# A two-helix contact surface on ribose 5-phosphate isomerase B

An arginine projected from a helix of the target, bacterial ribose 5-phosphate isomerase B, offering both a charged tip and a long flank to pack against. Nearby lay a leucine, a lysine and several loops. An 82-residue minibinder faced this site with two helices. All structures and outcomes described here were computed, and none was checked by experiment.

Target sequence: MIFIASDHAGLNIKRVATKYCKEHNIEFKDLGVHVSDSVDYPDMAETLCQEMLKDIDNSIGILICGSGIGMSIAANRHRAIRAALCFDPYTAAVARKHNNANVLCLGERVIGVGVAEAVIEVFLNEAFEGDRHTIRVEKLTNIKD

Starting binder: GEEEELEKLIEALFDEVYELYSQKIKRLWERIEENGGDEELIEKFHRLYSLFDKIYKEYENDPEAFLANREQYREEAEEFSQ

Here is the predicted structure of the unmutated complex.
């Protein structure tokens, strides 16, 4: 399941993401439509993360705000979430291949809609490589306060 | 076929309304930031965002109803230009 949310600053890239999923017959849920009274990025990030946690191994998230930074910080408060702020197809590919990122964060004031589409395509189609990266991801997951 | 072409037309018309409302929402938020969180502007923002959410849900659930109301939604967006 693909979950998609944004604050008010990320509405255009959110539309890019939802249209991509529709055009490719990818099942998705736009959470921003269902939380109309909450516009703050930490609330939107938390809503998305809680939906993902219901079935974490089969869930991917996309979070958009003005810079993407706040979404990344908020989402990464969850041990099971690996949120990656991406800027181009290269960072999206590495986030998937090496870091097993399960949340894509994007900044609408940082990248254009054309770049965003390419980033979304790469993030949704790349697979985790495993091998030596598995142990590093496990170390990341097990970091304690 | 003809049904697929109608769906693409309605989607294109929805994209125009989506972009219009998104632009108004962004501009209104900029005014809120410039004016230190003016309570009247915040209330206006919530009304605009709620209307946008209603339109989006209508399009998803009943694209033909959206099409029938499209001109009204374009006119309602102008309320938020001030």

That arginine, target R15, met E11, F14, D15 and Y18 on binder helix 1. The same helix continued past target L11 to target H8, while helix 2 lay along the target loop spanning V33 to V39. A script chose the replacements, and each variant was built on and compared with the best design so far, called the current lead.

## 1. Y18F/H46F/S50A

Binder Y18 packed against target L11 and R15 and hydrogen-bonded to the leucine's backbone. H46 and S50, on helix 2, had no lasting contact with the target. With Y18F/H46F/S50A, the target was predicted to be held far more weakly.

The variant could not be placed reliably on the site. Phenylalanine lacks the hydroxyl needed for the backbone bond, a plausible cause, although the other two replacements may have contributed. The starting design remained the current lead.

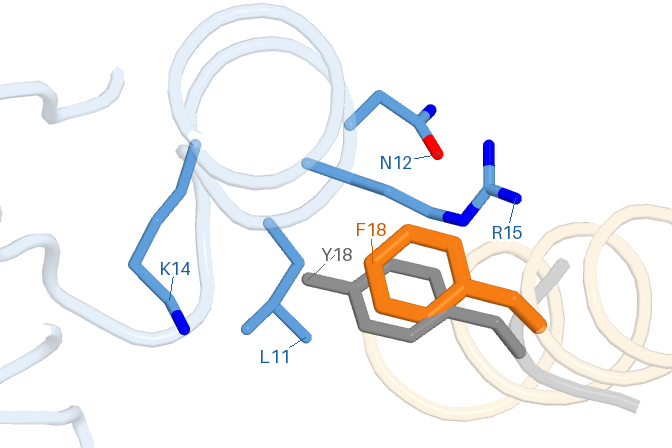
Y18F is shown with target L11, N12, K14 and R15, with the old side chain in gray, the new one in orange and target residues in blue. Dashes in these pictures mark polar contacts in a single prediction; the discussion ignores those that don't recur across predictions.

## 2. K26S/E30W/I42K

On helix 1, binder K26 formed a salt bridge with target E108. Neither E30, a turn further along, nor I42 on helix 2 touched the target consistently. Predicted binding improved over the current lead, and all three replacements were carried forward.

S26 only grazed target H8 and A9, and K42 stayed out of contact, but W30 lay against target A9 and R109. Binder I25 and W29 gained packing on target H8 and A9, respectively, while helix 2 gave up some contacts. A broad indole suits both a methyl group and an arginine's flank, so the new packing may have outweighed the lost salt bridge, though no replacement was tested alone.

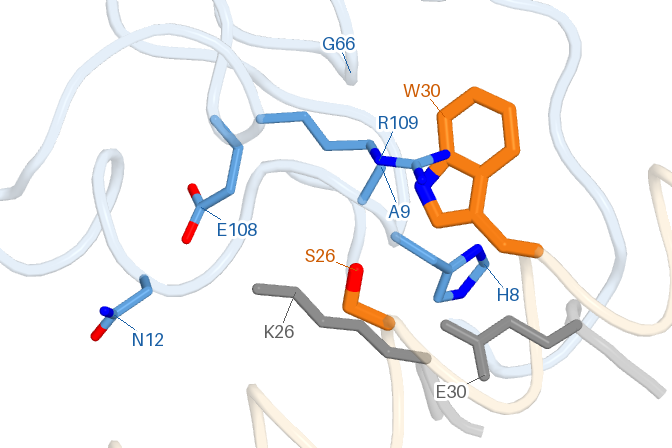
K26S and E30W are shown with target H8, A9, N12, G66, E108 and R109.

## 3. E11S/D15I

Binder E11 paired with target R15 while sitting near the like charge of target E23. Binder D15 formed salt bridges with both target R15 and K19. E11S/D15I was expected to lower affinity sharply, and the variant was dropped.

No dependable model of the complex emerged. Neither serine nor isoleucine can balance a positive charge, so stripping both carboxylates from this basic patch was the likely cause.

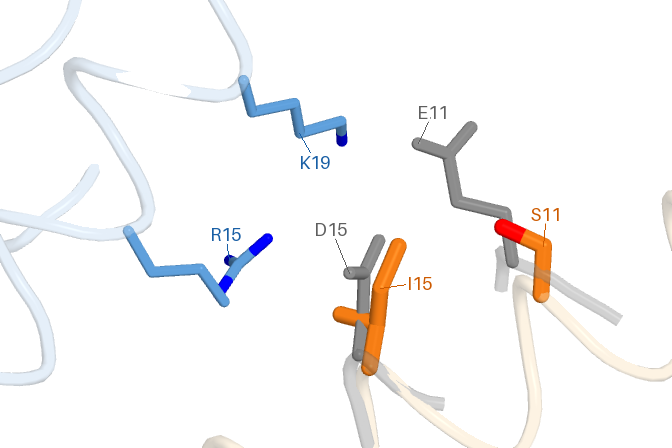
D15I and E11S are shown with target R15 and K19.

## 4. F14T/F45L/Y49T

Binder F14 rested on target R15. On helix 2, F45 covered target H8 and S36, and Y49 spread across target H8, H34, V35 and S36. The computed affinity of F14T/F45L/Y49T came out far behind that of the current lead, which was retained.

The binder's position became uncertain. Three aromatic rings had given way to smaller side chains, probably costing too much contact surface, but their separate shares could not be judged.

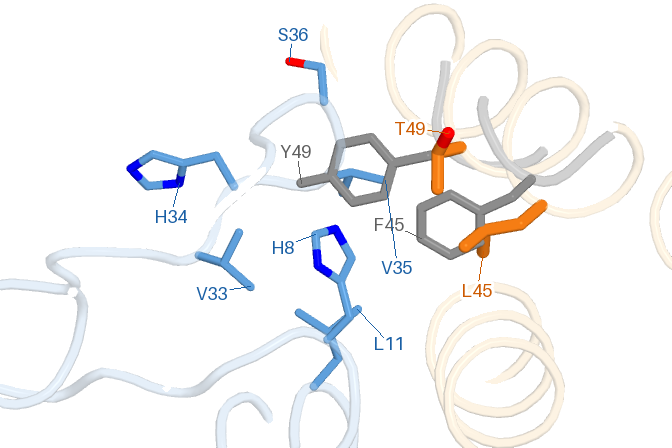
Y49T and F45L are shown with target H8, L11, V33, H34, V35 and S36.

## 5. F52L

Binder F52, on helix 2, only brushed target L11. In the prediction, F52L appeared to impair binding, and phenylalanine was kept.

L52 made no persistent contact, and the effects reached helix 1. Binder Y18 lost its backbone hydrogen bond, and I25 and W30 lost packing on target H8 and A9, respectively, although binder E19, S26 and W29 gained contacts. The ring may therefore have helped to position its neighbors, despite its slight contact with the target.

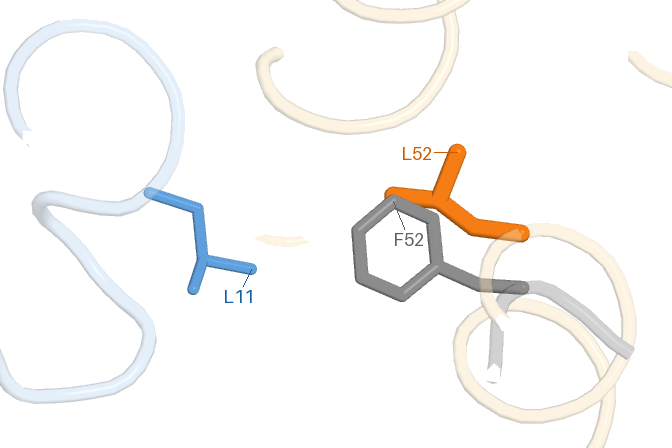
F52L is shown with target L11.

## 6. E11D/D15N

Binder E11 and D15 shared target R15, with D15 also bridging to target K19. E11D/D15N seemed to hurt modelled binding and was not adopted.

D11 formed salt bridges with both basic residues and remained near target E23, whereas N15 offered only a hydrogen bond to target R15. Binder W30 also came off target A9. One carboxylate probably served two positive charges less well than two had.

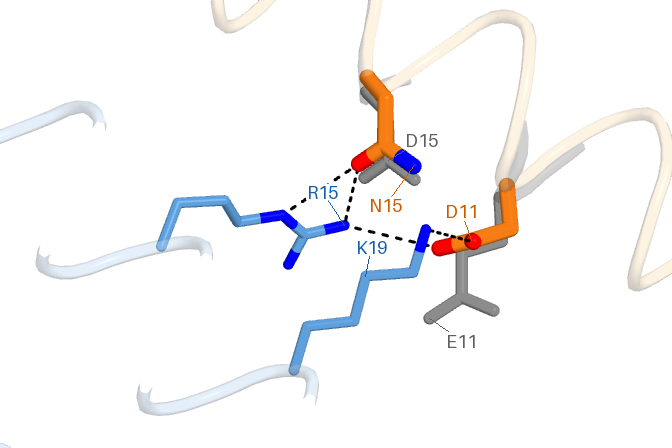
E11D and D15N are shown with target R15 and K19.

## 7. D15E/I25M

Binder D15 engaged target R15 and K19, while I25, further along helix 1, sat against target H8 and L11. With D15E/I25M, the predicted hold on the target was much weaker, so the current lead stood.

The variant had no well-defined placement, leaving no contacts to explain the result. Charge and hydrophobicity were both conserved, which suggests that the length of the acid, the branched shape of isoleucine, or both mattered.

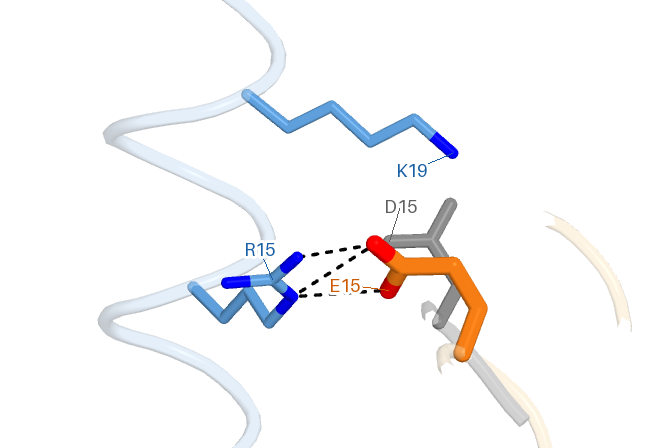
D15E is shown with target R15 and K19.

## 8. S22A/W29G

On helix 1, binder S22 lightly touched target L11 and N12, and W29 covered target D7, H8 and A9. Predicted binding held about steady with S22A/W29G, and the current lead was unchanged.

A22 packed against target L11, while G29 scarcely reached target H8. Binder E33 gained a hydrogen bond to that histidine and F45 reached target V39, but binder W30, H46 and Y49 each lost a contact. Either the tryptophan contributed less than its size implied, or gains elsewhere offset its removal.

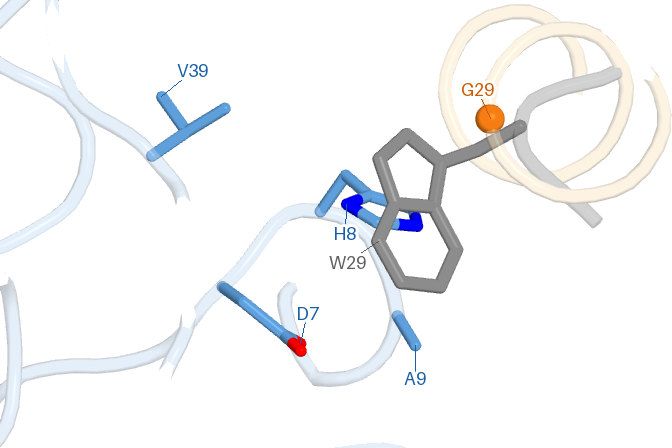
W29G is shown with target D7, H8, A9 and V39.

## 9. K44R

Binder K44, on helix 2, had no regular partner on the target. K44R was expected to leave affinity essentially intact and was not carried forward.

Arginine found no partner either. Exchanging one positive side chain for another outside the interface presumably changed little that the target could sense.

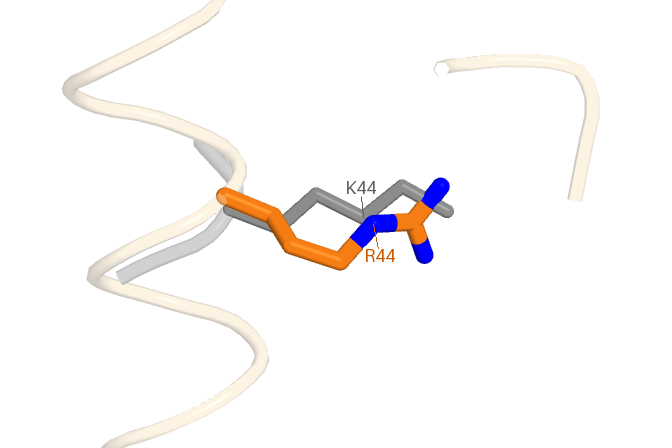
K44R is shown, with no target residue close enough to be drawn.

## 10. W29L/W30Y/Y49H

Binder W29 lay over target D7, H8 and A9, and W30 over target A9 and R109. Binder Y49 contacted target H8 and the loop from H34 to S36. Set against the current lead, W29L/W30Y/Y49H came out far behind in predicted affinity and was discarded.

The binder shifted on the site. L29 no longer reached target D7, Y30 lost target A9, and H49 lost target H34 while gaining a hydrogen bond to the backbone of target V35. Binder I25 and F45 also lost packing. The smaller side chains may together have loosened the fit by more than new hydrogen bonds could repay.

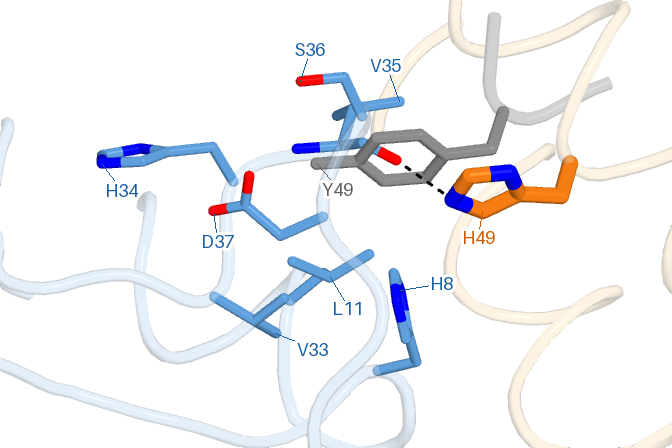
Y49H is shown with target H8, L11, V33, H34, V35, S36 and D37.

## 11. F14W

The ring of binder F14 lay against target R15. F14W appeared to impair computed binding severely, so F14 stayed.

W14 hardly touched the arginine. Binder S22 and Y49 gained hydrogen bonds, while H46 lost its bond to target S36. The bulkier indole probably could not sit where the phenyl ring had, although these contacts do not fully explain so large a loss.

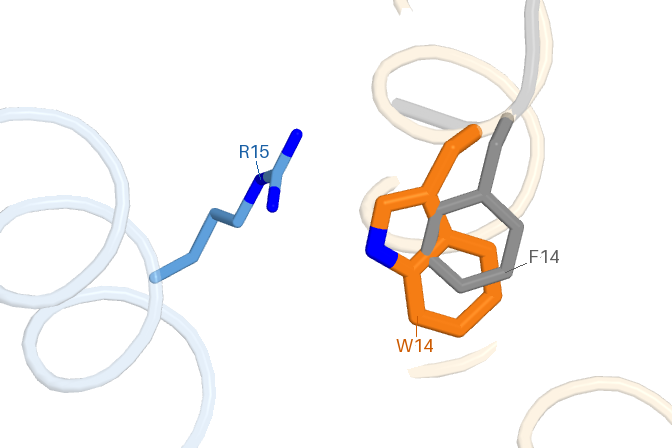
F14W is shown with target R15, with the old binder laid onto the new pose.

## 12. S22E/Y49I/F52H

Binder S22 grazed target L11 and N12, F52 grazed the same leucine, and Y49 rested on target H8 and H34 through S36. S22E/Y49I/F52H seemed to hurt predicted binding greatly and was set aside.

No trustworthy arrangement of the complex was found. A charged group and a polar ring would be poor neighbors for a leucine, and isoleucine offers less surface than tyrosine. Any of these could have been responsible.

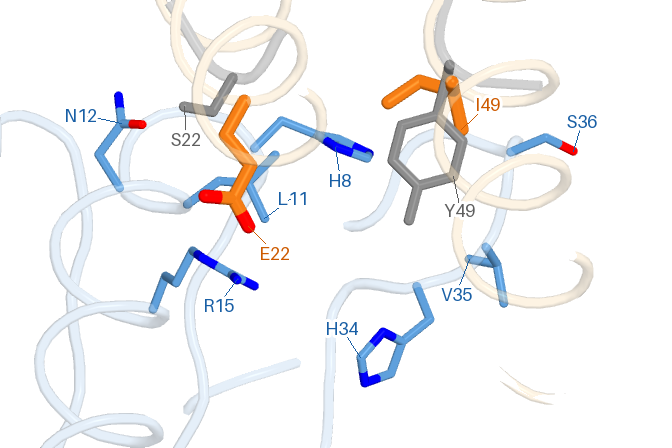
Y49I and S22E are shown with target H8, L11, N12, R15, H34, V35 and S36.

## 13. E11R/F45E/F52M

Binder E11 bridged to target R15 near target E23, F45 packed against target H8 and S36, and F52 skimmed target L11. With E11R/F45E/F52M, the target was expected to be held far more weakly, and the current lead was kept.

The model could not settle on a binding position. Arginine might have suited target E23, but it also faced target R15 and K19. That repulsion, the loss of two aromatic rings, or both probably accounted for the result.

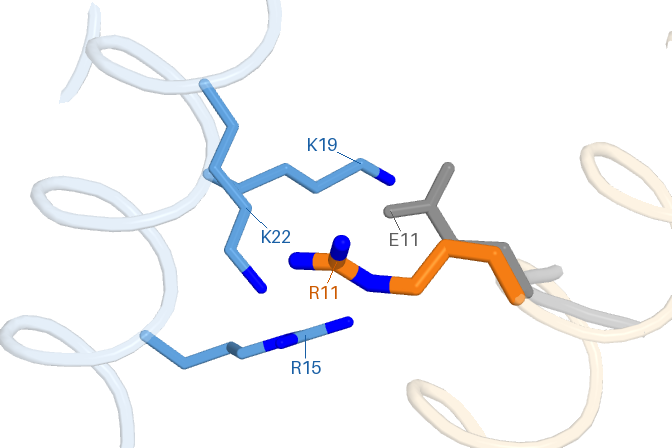
E11R is shown with target R15, K19 and K22, with the variant laid onto the earlier design's pose.

## 14. Q23N/E33Q

On helix 1, binder Q23 made no sustained contact, and E33 just reached target S38. Modelled binding improved with Q23N/E33Q, which became the current lead.

N23 formed a hydrogen bond to target N12, while Q33 kept the same marginal contact. The shorter amide seems to have been better placed to meet the asparagine, though removing a negative charge at position 33 may also have helped.

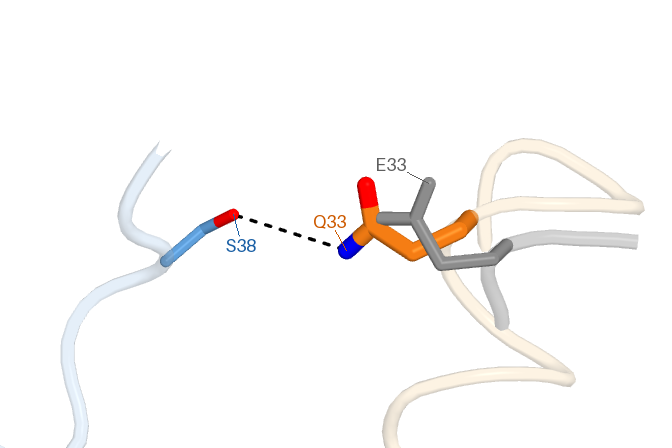
E33Q is shown with target S38.

## 15. Y18F/S22L/S26I

Binder Y18 hydrogen-bonded to the backbone of target L11 and packed against target L11 and R15. Binder S22 lightly touched target L11 and N12, as S26 did target H8 and A9. Y18F/S22L/S26I was expected to lower affinity steeply and was not retained.

The binder could not be located with confidence. Both variants lacking the Y18 hydroxyl had now fared badly, but neither isolated it. Here, two bulky side chains may also have pushed helix 1 off the surface.

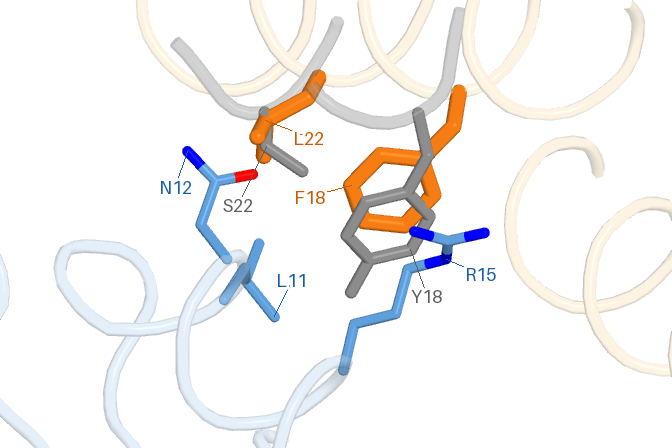
Y18F and S22L are shown with target L11, N12 and R15.

## 16. S22A

Binder S22 still made only glancing contact with target L11 and N12. The predicted affinity of S22A came out ahead of that of the current lead, and the replacement was adopted.

A22 packed against target L11, while binder W29 lost contact with target D7. A small nonpolar side chain probably suited the leucine better than a hydroxyl did. This hints that alanine had masked a cost of W29G in variant 8, although the two backgrounds differed.

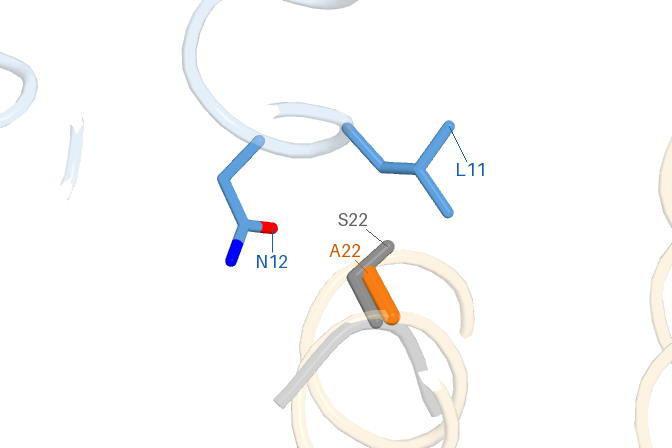
S22A is shown with target L11 and N12.

## The resulting design

The best design was variant 16, carrying S22A/Q23N/K26S/E30W/E33Q/I42K. Its predicted binding was far better than that of the start, and its interface was modelled with confidence.

Final binder: GEEEELEKLIEALFDEVYELYANKISRLWWRIQENGGDEELKEKFHRLYSLFDKIYKEYENDPEAFLANREQYREEAEEFSQ

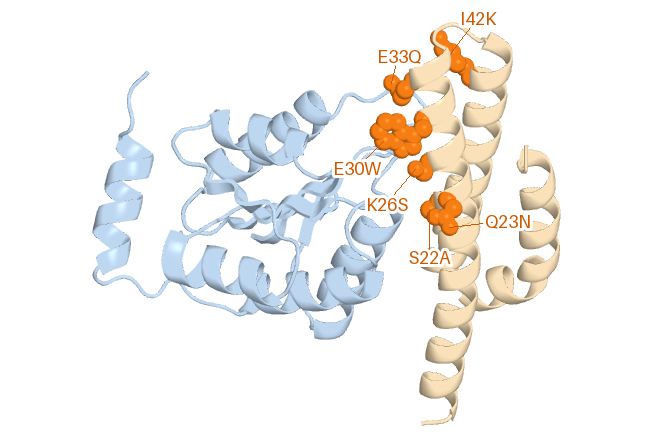
The whole final complex is shown with the target in pale blue, the binder in pale orange and the side chains that differ from the start as orange spheres.

## What the target wanted from a binder

At target R15 and K19, the predictions favored two acids, binder E11 and D15, with phenylalanine at position 14 against the arginine. Around target L11 they favored binder Y18 with its backbone hydrogen bond, a small nonpolar A22, I25 and a supporting F52. Of these, only positions 14, 22 and 52 were tested singly.

The better designs also offered a short amide, N23, to target N12, kept position 26 small, and laid W30 over target A9 and R109. Binder W29, F45 and Y49 supplied aromatic cover for target H8 and the adjoining loops, with binder H46 hydrogen-bonded to target S36.

The predictions disfavored tryptophan at binder position 14 and leucine at 52. On the less certain evidence of combined replacements, they also argued against removing, reversing or resizing the two acids, placing bulk or charge at position 22, and shrinking several aromatic side chains at once.